Substitutions in a nanobody against an aphid pyruvate kinase C-terminal domain-containing protein

The target was a pyruvate kinase C-terminal domain-containing protein from aphids (Aphidinae), possibly represented here by a single domain. The site spanned a strand, its adjoining loops and two helical stretches bearing positively charged residues. All effects on binding reported here, like the structures behind them, came from a structure prediction model and were not measured in a laboratory.

Target sequence: MLCFQSKPKIDPAHAVSIGCVEVSFKCHAAAIIVITTSGLLAQLIARYRPRRPVLAIVRHGKSARKLSVWRNVIALQYIDPIENIWSKEIENRTRFAMDFGKRKGILHQGNLVLHMSCSKQNAGLTP

Starting nanobody sequence: QVQLVESGGGLVQPGGSLRLSCAASGSISDIYKQGWYRQAPGEQRESVASMYYYGYIIYADSVKGRFTISRDNAKNTVALQMNSLKPEDTAVYYCHAAVLEGRILENYWGQGTQVTVSS

The predicted pose of the binder on its target:
């Protein structure tokens, strides 16, 4: 392994995305739930070609539309009230995605799901 | 494209009833969920009642037992029967549909209809 010799350095978002996809293979995840502001994290994960659907949860329809070009991504626009506490917002979006996955037959009881989220705030520089 | 048209709003006294109706037209091939949201002045829009394509229904706690959502599949019409209305129910009510269009779940909204509960 030559991780320390990369030129240029691997962007942390790319590294997390590669790792997410590899973990999804090894744990046989039924889906990857991605909570994202800009959609970038979901695009990076999709780029590394997971075998199971990526359920990308965004608030803006424009972001959902951009993500829908990826064959392995299902883009869900989340429209319920914004929570002031970020951890509660993540919980609500995760529950929404889990419910969607169950209702569409992507998820079943006992399935493993990977959850990816990146920002405590809507910071523009976070993945 | 999906168009949603609400009707049935108005002014009613506390304890009264109203029935809202929403007609959906356009490209409605895979409706995942339909329902009603409301927004009072100075507040965020909130879900009131939702019906999933397979018939599962969710109500906001504040309206359970008083409001009933129903659907006419032949006409793609969703109705909200609102009984025992309270001043707290005063809001603009919006029809909503979530439609799966390929790999994107799109959300569509009506123009809104005012419901006012006042003496």
């Amino acid at each position: 392994m030559l991780c320390f010799q990369s030129k240029p350095k691997i962007d942390p978002a790319h590294a997390v995305s590669i790792g997410c996809v590899e973990v999804s293979f090894k744990c046989h995840a039924a889906a990857i739930i991605v909570i994202t502001t800009s959609g970038l994290l979901a695009q990076l994960i999709a780029r590394y070609r997971p075998r199971r659907p990526v359920l990308a949860i965004v608030r803006h329809g424009k972001s959902a539309r951009k993500l829908s070009v990826w064959r392995n991504v299902i883009a869900l626009q989340y429209i319920d009230p914004i929570e002031n506490i970020w951890s509660k917002e993540i919980e609500n979006r995760t529950r929404f995605a889990m419910d969607f996955g169950k209702r569409k037959g992507i998820l079943h009881q006992g399935n493993l799901v990977l959850h990816m989220s990146c920002s405590k705030q809507n910071a523009g520089l976070t993945p | 494209q999906v168009q949603l048209v609400e009707s049935g709003g108005g002014l009613v006294q506390p304890g009264g009833s109203l029935r809202l109706s929403c007609a959906a037209s356009g490209s409605i091939s895979d409706i995942y969920k339909q329902g009603w949201y409301r927004q009072a002045p100075g507040e965020q829009r909130e879900s009131v009642a939702s019906m999933y394509y397979y018939g599962y229904i969710i109500y906001a706690d504040s309206v359970k037992g008083r409001f009933t959502i129903s659907r006419d599949n032949a006409k793609n019409t969703v109705a909200l029967q609102m009984n025992s209305l309270k001043p707290e129910d005063t809001a603009v009510y919006y029809c909503h549909a979530a439609v799966l269009e390929g790999r994107i779940l799109e959300n569509y909204w009506g123009q809104g209809t005012q419901v006012t509960v006042s003496s």

Residues were numbered sequentially along each chain, not by an antibody scheme. In the starting model, the binder's CDR3 loop paired with the target strand at Ala75, while its framework met target Ile79 to Ile82. CDR1 and CDR2 faced the target helix carrying Phe100, Arg103 and Lys104. Each variant was built on and compared with the incumbent, the best design up to that point, and only improvements were carried forward.

Y52N, in CDR2, scored below the starting design. Binder Tyr52 had only grazed target Asp99, and asparagine made no lasting contact. The neighbouring binder residues Tyr53 and Tyr54 lost their hydrogen bonds to target Arg103, suggesting that the ring helped position the loop.

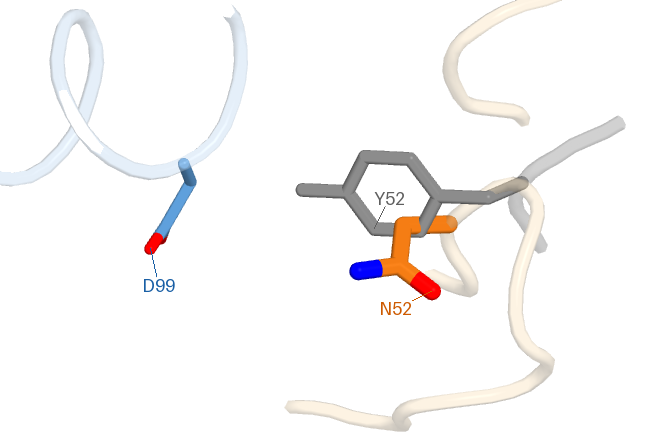
Y52N near target Asp99, with the old side chain in gray, the new one in orange and the target in blue. The close-ups each come from a single predicted structure, whose polar contacts are dashed; the discussion ignores those that don't recur across predictions.

With Y32T, in CDR1, predicted affinity fell sharply. Binder Tyr32 had rested against target Phe100 and Arg103, and the variant could not be placed reliably on the target. Threonine was probably too short to replace the ring.

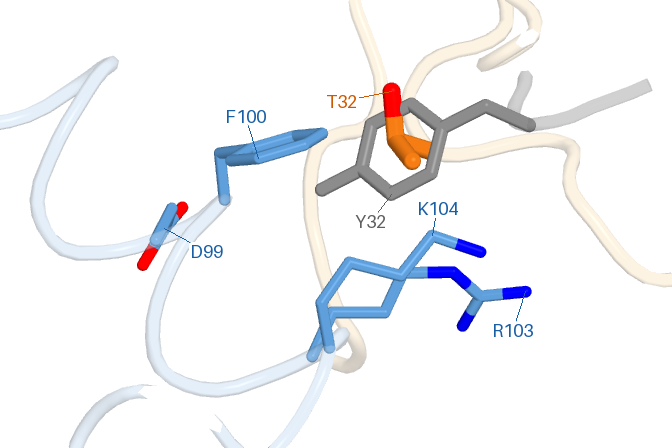
Y32T with target Asp99, Phe100, Arg103 and Lys104.

D30G/Y32V was predicted to bind far worse. The pair removed both the salt bridge from binder Asp30 to target Lys104 and the ring that met target Phe100 and Arg103. No dependable binding arrangement emerged, and this variant alone could not separate the two effects.

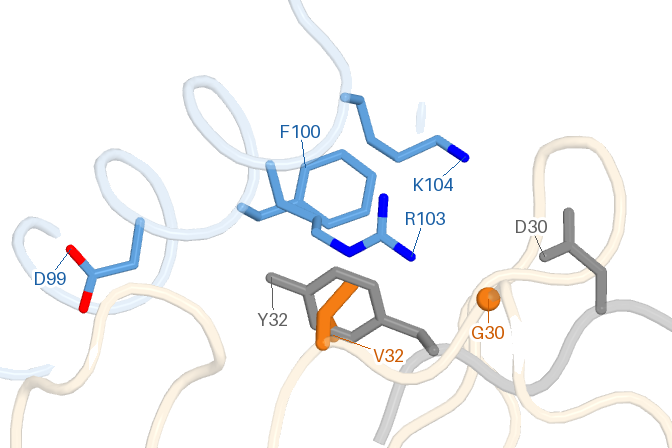
D30G/Y32V beside target Asp99, Phe100, Arg103 and Lys104.

H96F/L105R, in CDR3, ranked far lower. Binder His96 had touched target Ile79, while binder Leu105 had paired with the backbone of target Ala75 and lain against Leu76 and Phe100. The variant's position was uncertain. A charge may have been costly in this nonpolar patch, but neither substitution was tested alone.

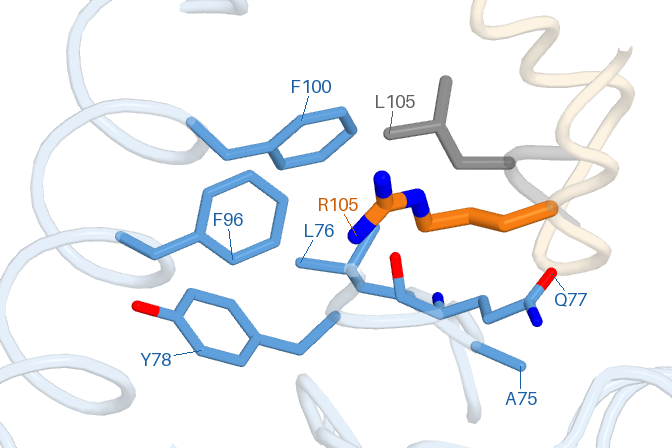
L105R, overlaid on the earlier design's pose, with target Ala75, Leu76, Gln77, Tyr78, Phe96 and Phe100.

D30G/I104V raised predicted affinity and became the incumbent. In CDR1, glycine gave up the salt bridge to target Lys104. In CDR3, the smaller valine still met target Ala64 but touched Ser68 in place of Arg65, while binder Glu106 settled against target Arg65 and binder Arg103 against target Ile74. A better CDR3 fit may have outweighed the losses, which included binder Tyr54's hydrogen bond and Leu105's contact with target Phe100, although neither substitution could be credited separately.

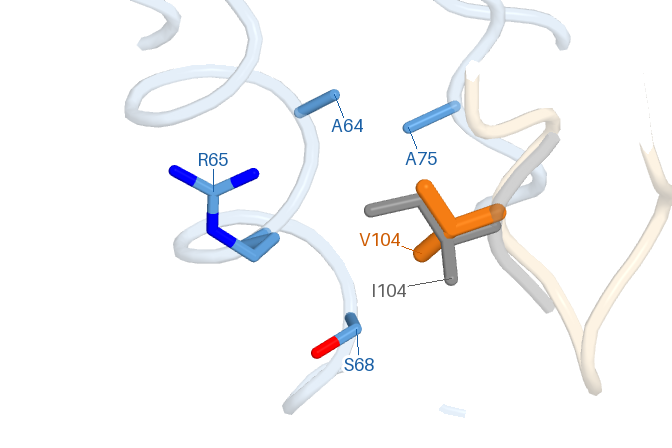
I104V among target Ala64, Arg65, Ser68 and Ala75.

K33R, in CDR1, strengthened the modelled interaction and was carried forward. Lysine had made no stable contact, whereas arginine just reached target Ile79, Asp80 and Phe96. Binder Leu105 and Asn107 gained hydrogen bonds from their backbones to target Gln77, although binder Tyr37 lost its bond to target Asp80. The benefit may therefore have been indirect, through closer pairing with the strand.

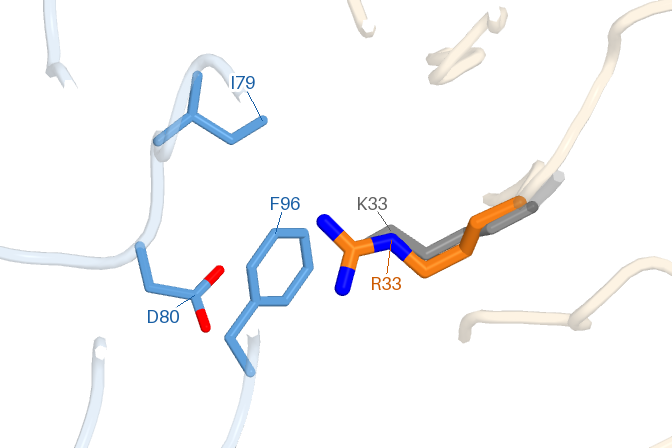
K33R with target Ile79, Asp80 and Phe96.

L100Y, in CDR3, scored far below the incumbent. Binder Leu100 had sat against target Phe100 and Lys104, and with tyrosine the model found no convincing complex. The larger, more rigid side chain may not have fitted beside the helix.

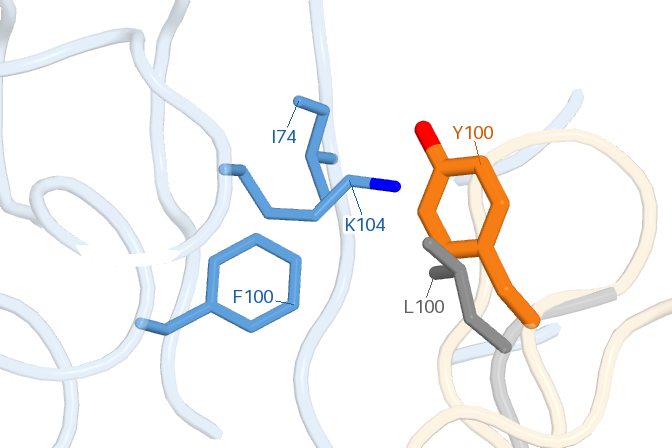
L100Y near target Ile74, Phe100 and Lys104.

Predicted affinity fell with Y32D/Y53R. Binder Asp32 formed salt bridges with target Arg103 and Lys104 but lacked the tyrosine's contact with Phe100. Binder Arg53 lost the hydrogen bond to the backbone of target Arg103 and brought a positive charge close to target Lys104. Repulsion and lost packing plausibly outweighed the new salt bridges, and CDR3 also shed some strand contacts.

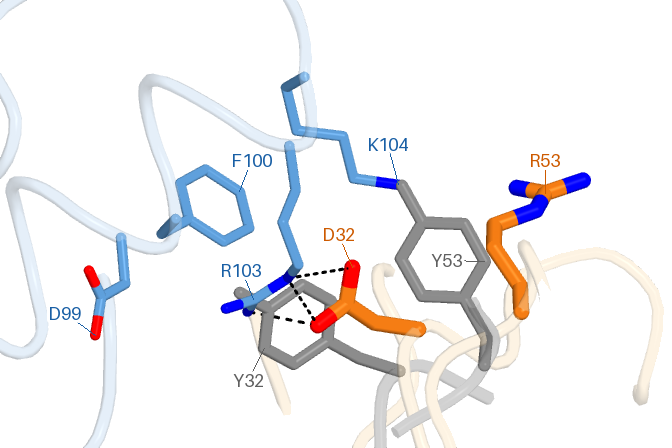
Y32D/Y53R with target Asp99, Phe100, Arg103 and Lys104.

The reversion V104I left predicted affinity about the same, so valine stayed. Isoleucine touched target Arg65 as well as Ala64 and Ser68, while binder Arg103 lost a hydrogen bond to the backbone of target Val73. Either side chain suited this background, casting doubt on valine as the sole source of the earlier gain.

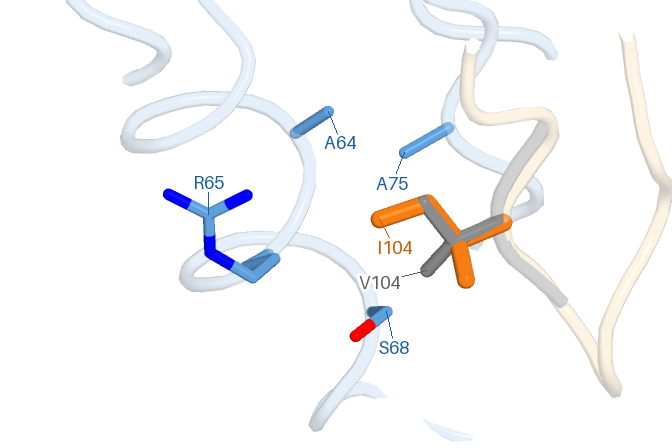
V104I beside target Ala64, Arg65, Ser68 and Ala75.

Y52F/N107S ranked about level with the incumbent and was not retained. Neither ring at binder position 52 made a persistent target contact. In CDR3, serine kept the backbone hydrogen bond to target Gln77 and the contact with Ile79, but lost asparagine's side-chain bonds to Gln77. New contacts, from binder Gln44 to target Ile82 and from binder Glu106 to target Gly61, may have compensated.

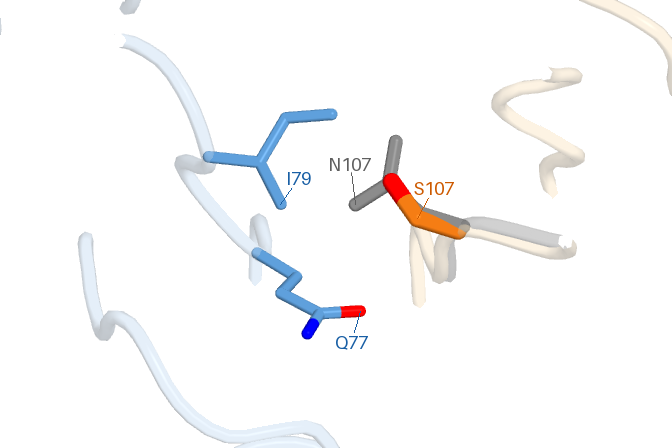
N107S with target Gln77 and Ile79.

Y53T weakened the modelled interaction. Binder Tyr53 had hydrogen-bonded to the backbone of target Arg103, whereas threonine held no regular contact. Its hydroxyl, on a much shorter side chain, presumably could not span the gap.

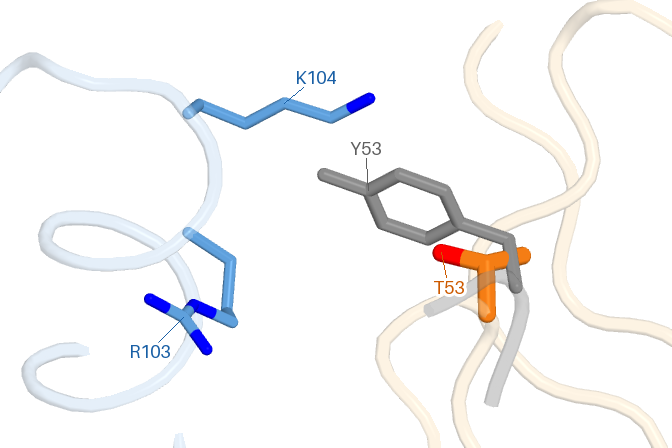
Y53T near target Arg103 and Lys104.

Y32F was predicted to bind much worse. Phenylalanine still lay against target Phe100 and Lys104 and also touched Arg103, so local contacts did not explain the drop. Further away, CDR3 lost hydrogen bonds to target Val73 and Gln77, hinting that the tyrosine hydroxyl influenced how the binder was seated.

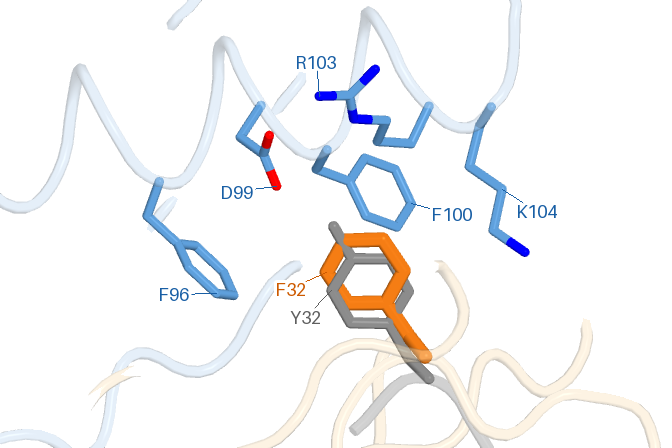
Y32F among target Phe96, Asp99, Phe100, Arg103 and Lys104.

With Y53I, predicted affinity fell steeply. Like threonine, isoleucine lost the hydrogen bond to the backbone of target Arg103 and found no replacement. Both seemed to lack tyrosine's reach, though the contacts did not show why isoleucine fared worse.

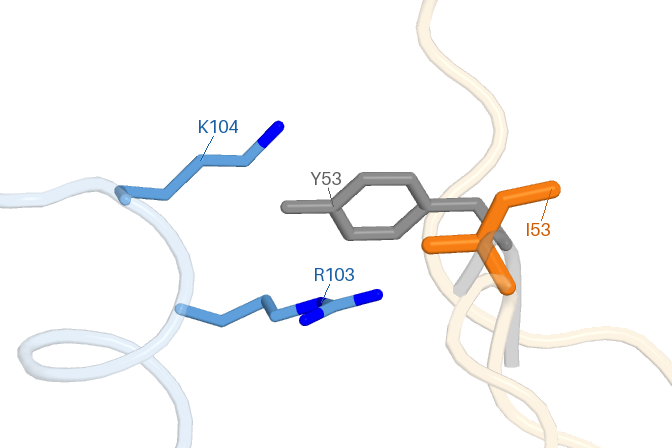
Y53I beside target Arg103 and Lys104.

N107D ranked far below the incumbent. Binder Asn107 had hydrogen-bonded to both the side chain and backbone of target Gln77, and the variant had no reliable placement. Aspartate's side chain cannot donate a hydrogen bond, but since serine had been tolerated alongside Y52F, a negative charge beside target Ile79 was the likelier problem.

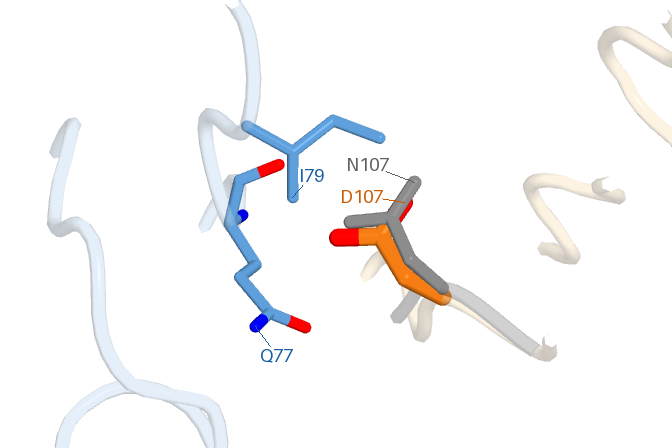
N107D, overlaid on the earlier design's pose, with target Gln77 and Ile79.

The modelled interaction became much weaker with L100E. Glutamate kept leucine's contacts with target Phe100 and Lys104 and added a salt bridge to the lysine. That bridge apparently did not repay the cost of removing water from a carboxylate next to a nonpolar ring.

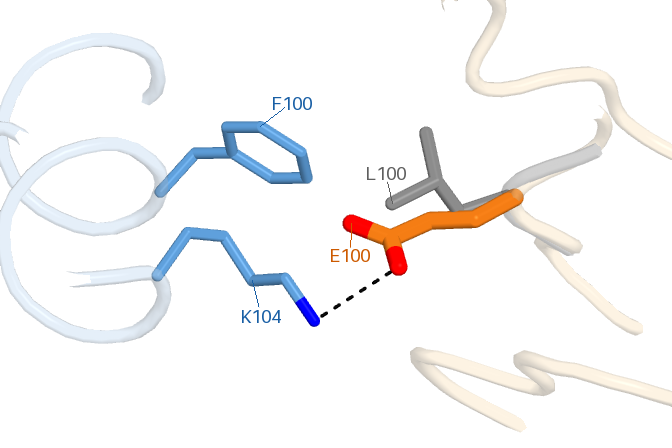
L100E with target Phe100 and Lys104.

Y54D, in CDR2, scored above the incumbent and replaced it. Binder Tyr54 had simply leaned on target Arg103, whereas aspartate formed a salt bridge with it. Binder Tyr32 also regained contact with that arginine, and binder Tyr37 its hydrogen bond to target Asp80, although CDR3 lost some contacts with target Val73, Gln77 and Lys104. The acid probably suited this position because it complemented the basic helix while leaving the packing on target Phe100 in place.

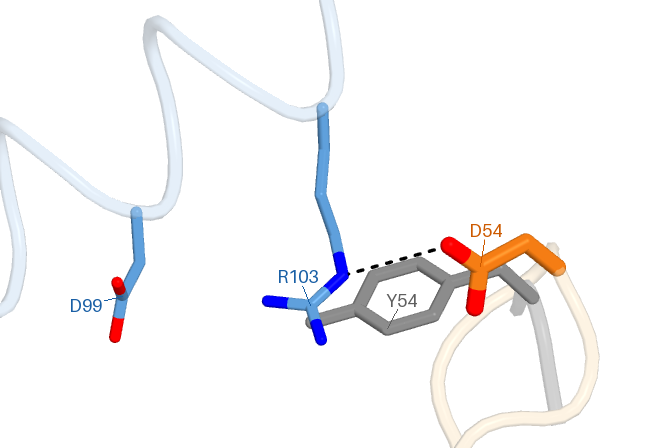
Y54D near target Asp99 and Arg103.

The best design overall carried D30G/K33R/Y54D/I104V. It was predicted to bind far better than the starting nanobody, and its interface was modelled with confidence.

Final nanobody sequence: QVQLVESGGGLVQPGGSLRLSCAASGSISGIYRQGWYRQAPGEQRESVASMYYDGYIIYADSVKGRFTISRDNAKNTVALQMNSLKPEDTAVYYCHAAVLEGRVLENYWGQGTQVTVSS

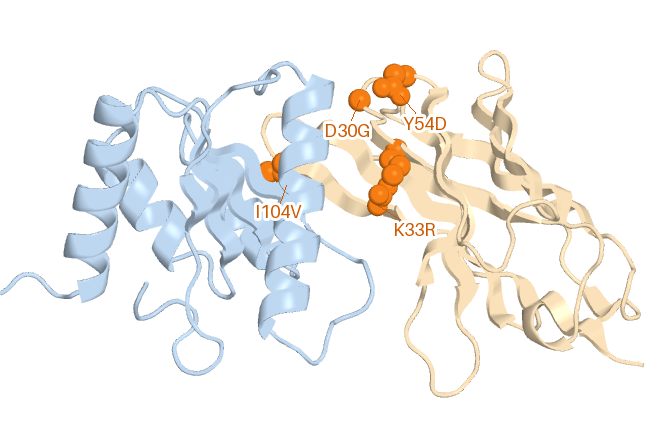
The whole final complex, with the target in pale blue, the binder in pale orange and side chains that differ from the start as orange spheres.

Taken together, the predictions favored a binder that paired CDR3 with the target strand while covering the basic helix. On that helix, they preferred tyrosine at binder position 32 and leucine at 100 against target Phe100, with tyrosine at binder position 53 reaching the backbone of target Arg103 and aspartate at 54 pairing with its charge. Elsewhere in the binder, they favored arginine at 33 and accepted either aromatic residue tried at 52, valine or isoleucine at 104, and neutral asparagine or serine at 107. The salt bridge from position 30 was dispensable. Binder Arg103 and Leu105 held the strand, Glu106 paired with target Arg65, and binder Tyr37, Gln44, His96 and Trp109 covered the target loop from Ile79 to Ile82, although none of these was varied alone. The predictions disfavored replacing binder Tyr32, even with phenylalanine, shortening the side chains at 52 or 53, introducing tyrosine at 100, and placing an acid at 100 or 107. Arginine at 105 was also suspect. A new salt bridge accompanied higher predicted affinity only where the nonpolar side chains against target Phe100 were preserved.